Scientist: The target is PqqA binding protein: MNTAAAPAARRRMRVSEASVPTLARGAKLRFDETRQRWVLLVPERVMAPDEIAVEILQLCDGKRTVADVIDLLVEKYTAPREEIGADVIAMLQDLAESGFLVEAKS

The starting nanobody, numbered sequentially like the target, is: QLQLVESGGGLVQAGGSLRLSCTASGSSYSMGWFRQGPGKEREFVAYISRSGAFWYYADSVKGRFTISRDNAKNTLYLQMNSLKSEDTAVYYCAAGKTMDLEFAVWGKGTRVTVSS

This is the structural model for those sequences.
């Protein structure tokens, strides 16, 4: 058995507009009172997501689809939906590849 | 292997303008500009997402600087208008994945000097 390995190869979510994303266990988005900014707490480190990444992650509540997230951002930002969608999906896929984003239980 | 090469730095009078370029050798990335003034720590200037759909600026440059990118040419730009002496710095191009402001790849920098 894989007792010597840290988090073993796990199935990585393939992100699409139909996906319902949520942060994996062990990853938490938290407001850092001392630094007055949001941080993403993951195993072995603290990540400093930018303002847009924080906004996207706050919308990933395990209930919204990626399409819902994109539609909400389209209401706020002026770029074409295709560009907003591509950036959202790329960001979420990067997190999924790192093991920090999962599909919510259906 | 991603490489970033900045250009366009130089000497400019206060109130003037300058355009920096950064050519990337590889795949699409989120990109940003940082700068380090004399005796100061490196500071964030501007960010643009992989597609260009999202961008934002440090408060100190908002309204004066414009970040843009041309993905067909793998080139990042920084248009700097209404330059001030406090904008004097070495400007660095950086690239990384969208979530982490700890950019993985950095250029060598291009020097901008703003004289009065």
């Amino acid at each position: 058995m894989n007792t010597a390995a840290a988090p073993a190869a796990r199935r990585r979510m393939r992100v699409s507009e139909a996906s319902v994303p949520t942060l994996a266990r062990g990853a938490k988005l938290r407001f850092d009172e001392t630094r007055q900014r949001w941080v993403l707490l993951v195993p072995e480190r603290v990540m400093a997501p930018d303002e847009i990444a924080v906004e996207i992650l706050q919308l990933c509540d395990g209930k919204r689809t990626v399409a819902d997230v994109i539609d909400l951002l389209v209401e706020k930002y002026t770029a074409p939906r295709e560009e907003i969608g591509a950036d959202v999906i790329a960001m979420l896929q990067d997190l999924a590849e790192s093991g920090f984003l999962v599909e919510a239980k259906s | 292997q991603l490489q970033l090469v900045e250009s366009g730095g130089g000497l400019v009078q206060a109130g003037g303008s300058l355009r920096l370029s950064c050519t990337a050798s590889g795949s699409s990335y989120s990109m940003g500009w940082f700068r380090q003034g004399p005796g100061k720590e490196r500071e964030f200037v501007a960010y643009i997402s992989r597609s260009g759909a999202f961008w934002y600026y440090a408060d100190s440059v908002k309204g004066r600087f414009t970040i843009s990118r041309d993905n067909a040419k793998n080139t990042l730009y920084l248009q700097m208008n209404s330059l001030k002496s406090e904008d004097t710095a070495v400007y660095y191009c950086a690239a990384g994945k969208t979530m982490d402001l700890e950019f993985a790849v950095w250029g060598k920098g291009t020097r901008v000097t703003v004289s009065s």

Colleague: All structures and substitution effects here are inferred from computational predictions, not measured.

Scientist: Binder Arg50 touches target Ala90 and salt-bridges Asp94, while binder Phe54 sits against target Ile52, Tyr77, Ile84 and Asp87. Would R50W/F54Y be a gain or a loss for binding?

Colleague: A large predicted loss, with no reliable placement on the target. Removing the salt bridge or pushing a hydroxyl into a mostly hydrophobic patch could each be responsible.

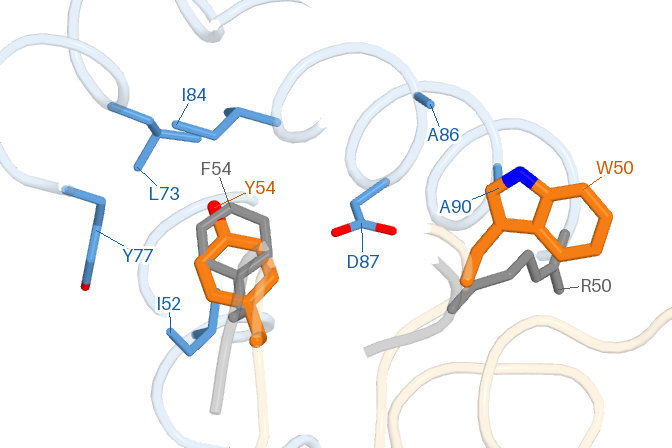
R50W/F54Y, with old side chains gray, new ones orange, and target residues, including Ile52, Tyr77 and Ala90, blue. Each close-up shows one of several predicted models, with close polar atoms joined by dashes; a bond that most other predictions lack is treated as absent in the text.

Scientist: Binder Gly52 grazes target Asp87. Does G52L compromise recognition?

Colleague: Yes, predicted recognition suffers badly, and no dependable complex emerges. This turn may need glycine's small size or backbone freedom.

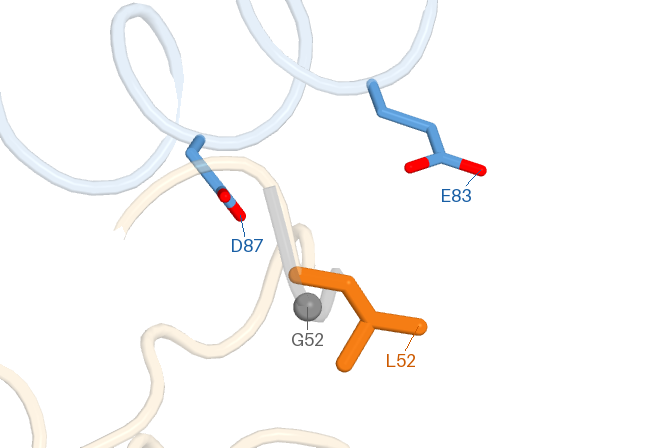
G52L laid onto the earlier pose, near target Glu83 and Asp87.

Scientist: Binder Phe54 covers that hydrophobic patch, and binder Asp100 brushes target Met47 and Ala48. If we make F54V/D100N, do we lose affinity?

Colleague: Yes, predicted affinity falls sharply, leaving the docking uncertain. Valine may be too short to replace the ring, though neither substitution is isolated.

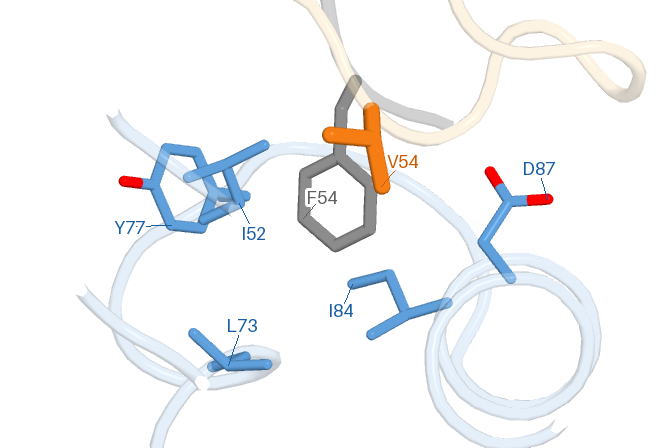
F54V among target Ile52, Tyr77 and Ile84.

Scientist: Binder Ala53 rests on target Glu83 and Ile84. With A53W, does the binder hold on any differently?

Colleague: Yes, it is predicted to lose much of its hold, with no settled position. Tryptophan probably overfills a space suited to a methyl group.

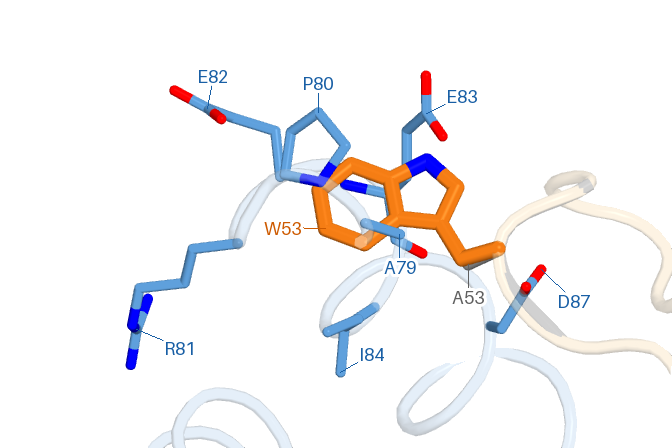
A53W laid onto the earlier pose, near target Glu83, Ile84 and Asp87.

Scientist: Back to binder Phe54 on the hydrophobic patch and binder Asp100 beside target Met47. Weaker or stronger with F54H/D100G?

Colleague: Far weaker in the prediction, without a trustworthy pose. The smaller, more polar histidine may suit the patch poorly, although glycine could also loosen its own loop.

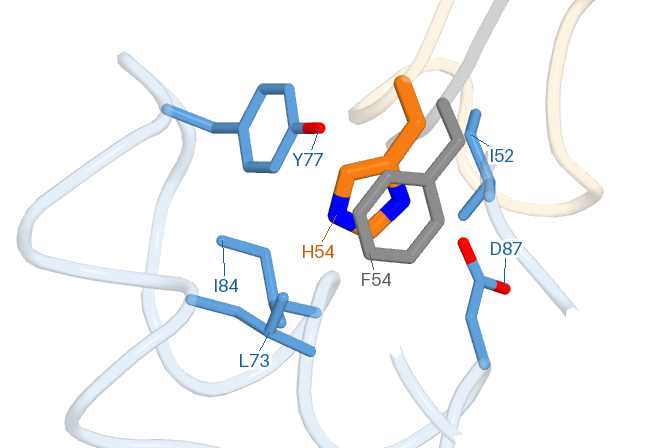
F54H among target Ile52, Tyr77 and Ile84.

Scientist: Binder Leu101 lies against target Pro49 and Asp50. Would L101F be a gain or a loss?

Colleague: Neither one, as predicted. Phenylalanine keeps both contacts and reaches target Ala48, so there seems to be room but little reward. Leucine stays.

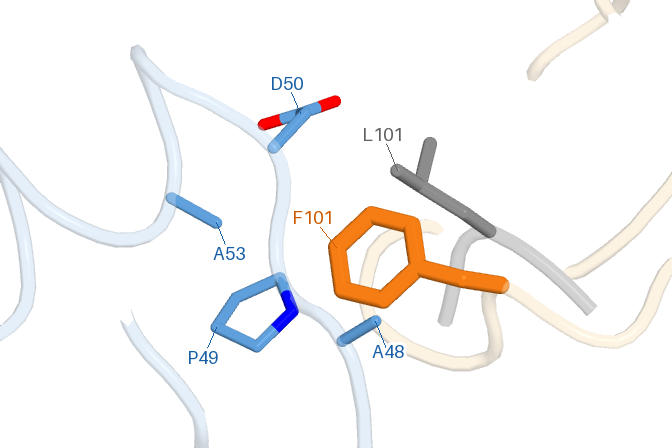
L101F beside target Ala48, Pro49 and Asp50.

Scientist: Binder Trp55 only skims target Thr78, as binder Lys97 does target Asp94. Does W55T/K97R compromise recognition?

Colleague: Yes, modelled recognition is worse. Neither new residue makes a lasting target contact, and binder Met99 loses target Leu57. The effect may be indirect; the contacts don't explain it well.

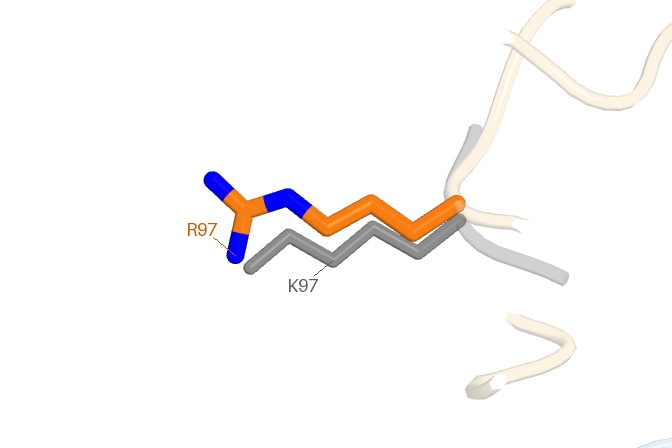
K97R, with the old binder laid onto the new pose and no target residue close enough to draw.

Scientist: Binder Ser49 hydrogen-bonds to target Asp87, and binder Asp100 lightly touches target Met47 and Ala48. If we make S49R/D100Y, do we lose affinity?

Colleague: Yes, predicted affinity falls. The arginine salt-bridges target Asp50 and Asp87, and the tyrosine meets target Leu40, Met47, Ala48 and Pro49. But binder Ser51 loses backbone-mediated hydrogen bonds with target Glu83 and Asp87, so the added bulk may unseat that loop.

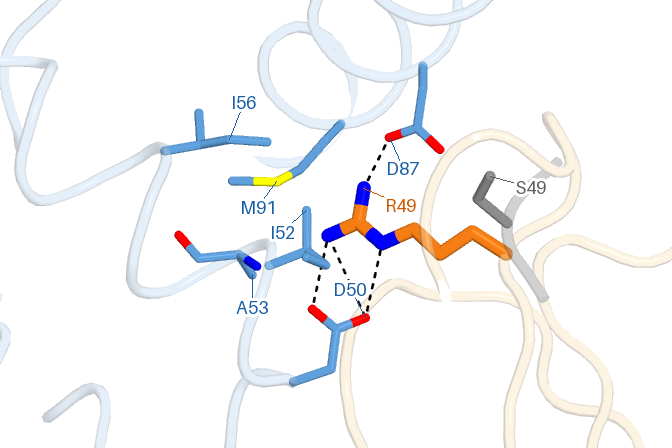
S49R near target Asp50, Ile52 and Asp87.

Scientist: Binder Ala53 nestles against target Glu83 and Ile84. Does A53I change the hold?

Colleague: Yes, the predicted hold is much poorer, with no clear docking. As with tryptophan, size is the likely problem.

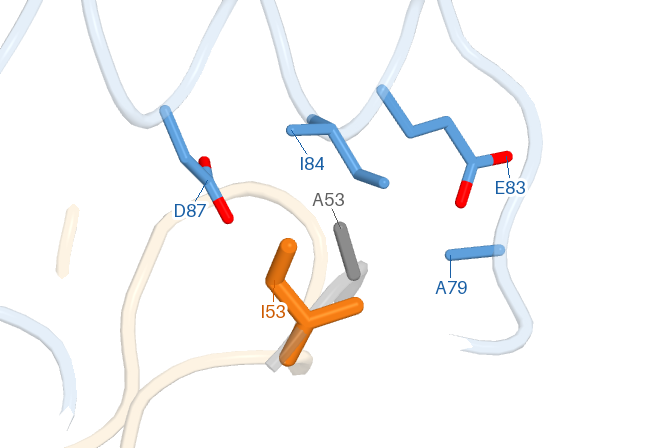
A53I near target Glu83, Ile84 and Asp87.

Scientist: Take that same alanine, plus binder Lys97 at the fringe of target Asp94. Weaker or stronger with A53W/K97R?

Colleague: Much weaker, as modelled, and without a credible placement. This matches A53W alone, so arginine apparently cannot offset the presumed crowding.

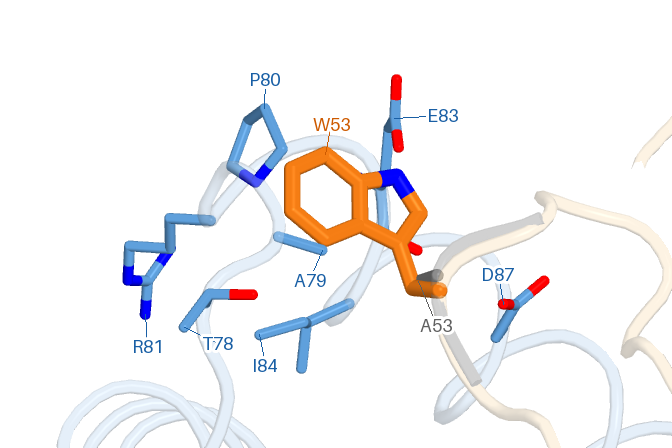
A53W laid onto the earlier pose, near target Ala79, Glu83 and Ile84.

Scientist: Binder Ser49 offers its hydroxyl to target Asp87. Would S49M be a gain or a loss?

Colleague: A large predicted loss, with no convincing complex. Methionine cannot replace that hydrogen bond and probably crowds the site. The start remains the running best.

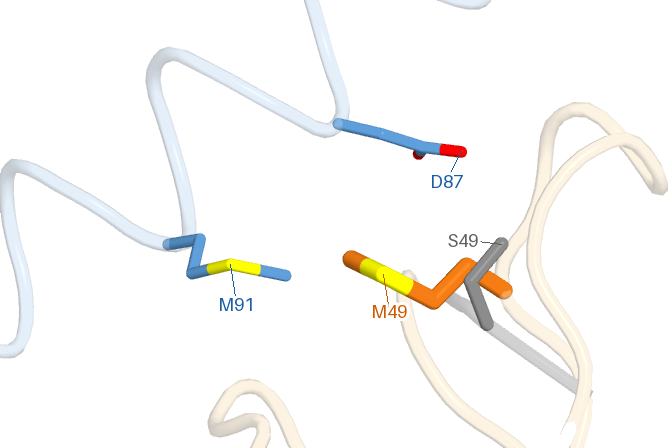
S49M near target Asp87 and Met91.

Scientist: Binder Ser51 touches target Glu83 and hydrogen-bonds to its backbone and to target Asp87. Does S51Y compromise recognition?

Colleague: No, predicted recognition improves, making this the running best. The tyrosine lies across target Ala86, Asp87 and Ala90. Its backbone still bonds to Asp87, now joined by the backbones of binder Arg50, Gly52 and Ala53. Ring packing on the helix plausibly seats the loop around that carboxylate.

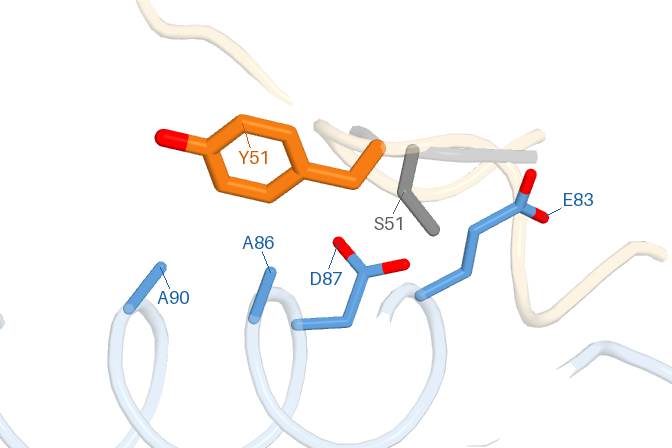
S51Y beside target Glu83, Ala86, Asp87 and Ala90.

Scientist: In that design, binder Tyr47 hardly reaches target Asp50, and binder Asp100 salt-bridges target Arg45. If we add Y47R/D100Y, do we lose affinity?

Colleague: No, we are predicted to gain it, and both join the running best. The arginine salt-bridges target Asp50. The tyrosine contacts target Met47, Met91, Asp94 and Leu95 and hydrogen-bonds to target Ser98. Charge pairing and burial of nonpolar surface may both help, but their shares can't be separated.

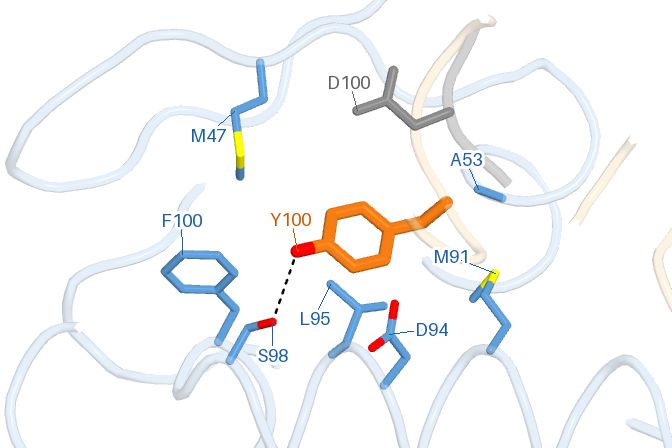
D100Y among target Met47, Met91, Asp94, Leu95 and Ser98.

Scientist: Binder Trp55 still just brushes target Thr78. With W55T alone, does the binder hold on any differently?

Colleague: Not really; the predicted hold is about the same, and tryptophan stays. Threonine makes no consistent contact. That hints at K97R in the earlier W55T/K97R loss, though the background has changed.

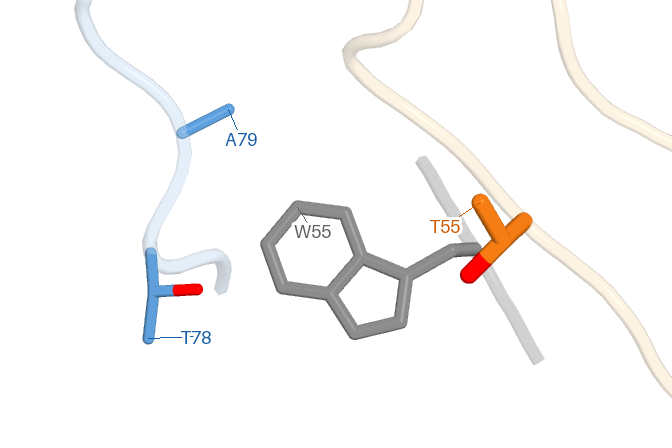
W55T near target Thr78 and Ala79.

Scientist: Binder Ser28 and Gly96 have no stable target contacts. Weaker or stronger with S28G/G96K?

Colleague: Stronger, by prediction, and both enter the running best. The lysine salt-bridges target Asp50, the new glycine stays uninvolved, and binder Tyr56 gains contact with target Ile52. The charge pair is the likelier cause, though it isn't tested alone.

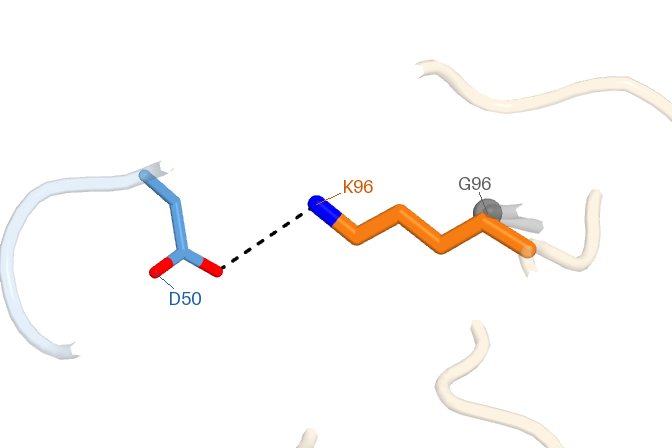
G96K beside target Asp50.

Scientist: Binder Ser49 retains its hydrogen bond to target Asp87. Would S49K be a gain or a loss?

Colleague: A large predicted loss, so serine stays. Lysine salt-bridges target Asp50 but merely rests against Asp87, and binder Arg47 loses its packing on Asp50. As with arginine and methionine, a long side chain seems a poor replacement for the compact hydroxyl.

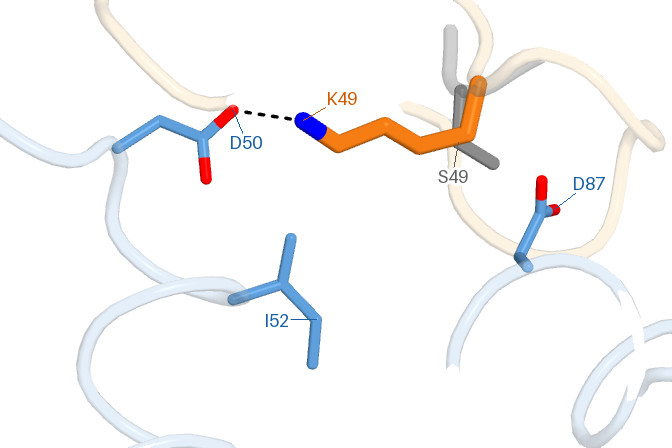
S49K near target Asp50, Ile52 and Asp87.

Scientist: Which design is best overall?

Colleague: The one carrying S28G/Y47R/S51Y/G96K/D100Y, with a confidently modelled interface and far better predicted binding than the start: QLQLVESGGGLVQAGGSLRLSCTASGSGYSMGWFRQGPGKEREFVARISRYGAFWYYADSVKGRFTISRDNAKNTLYLQMNSLKSEDTAVYYCAAKKTMYLEFAVWGKGTRVTVSS

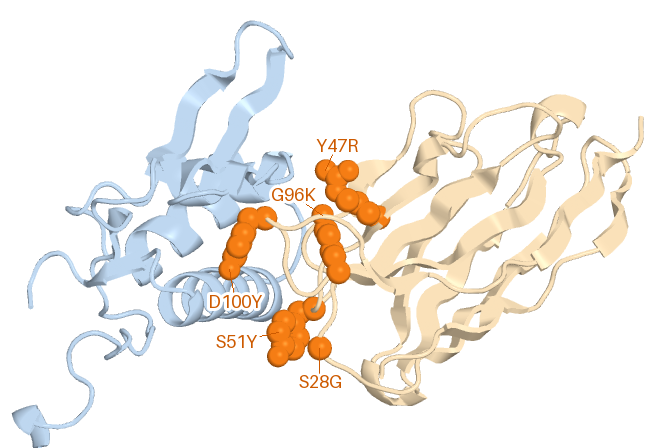
The final complex, with the target pale blue, the binder pale orange, and side chains that differ from the start as orange spheres.

Scientist: What does this target want from a binder?

Colleague: The predictions favor engaging two target aspartates differently. Asp87 takes hydrogen bonds from binder Ser49 and the backbone of binder residues 50 to 53, with Tyr51 lying on the helix. Target Asp50 takes positive charges from binder positions 47 and 96.

They also favor aromatic rings on the nonpolar patches: binder Phe54 against target Ile52, Tyr77 and Ile84, and binder Tyr100 against target Met47, Met91 and Leu95. Binder Met99 adds packing on target Met91 and a backbone hydrogen bond to target Asp50. The evidence for binder positions 47, 54, 96 and 100 comes only from paired substitutions.

In the binder, the predictions argue against long side chains at 49, even positively charged ones, against bulk at 52 or 53, and probably against replacing Phe54.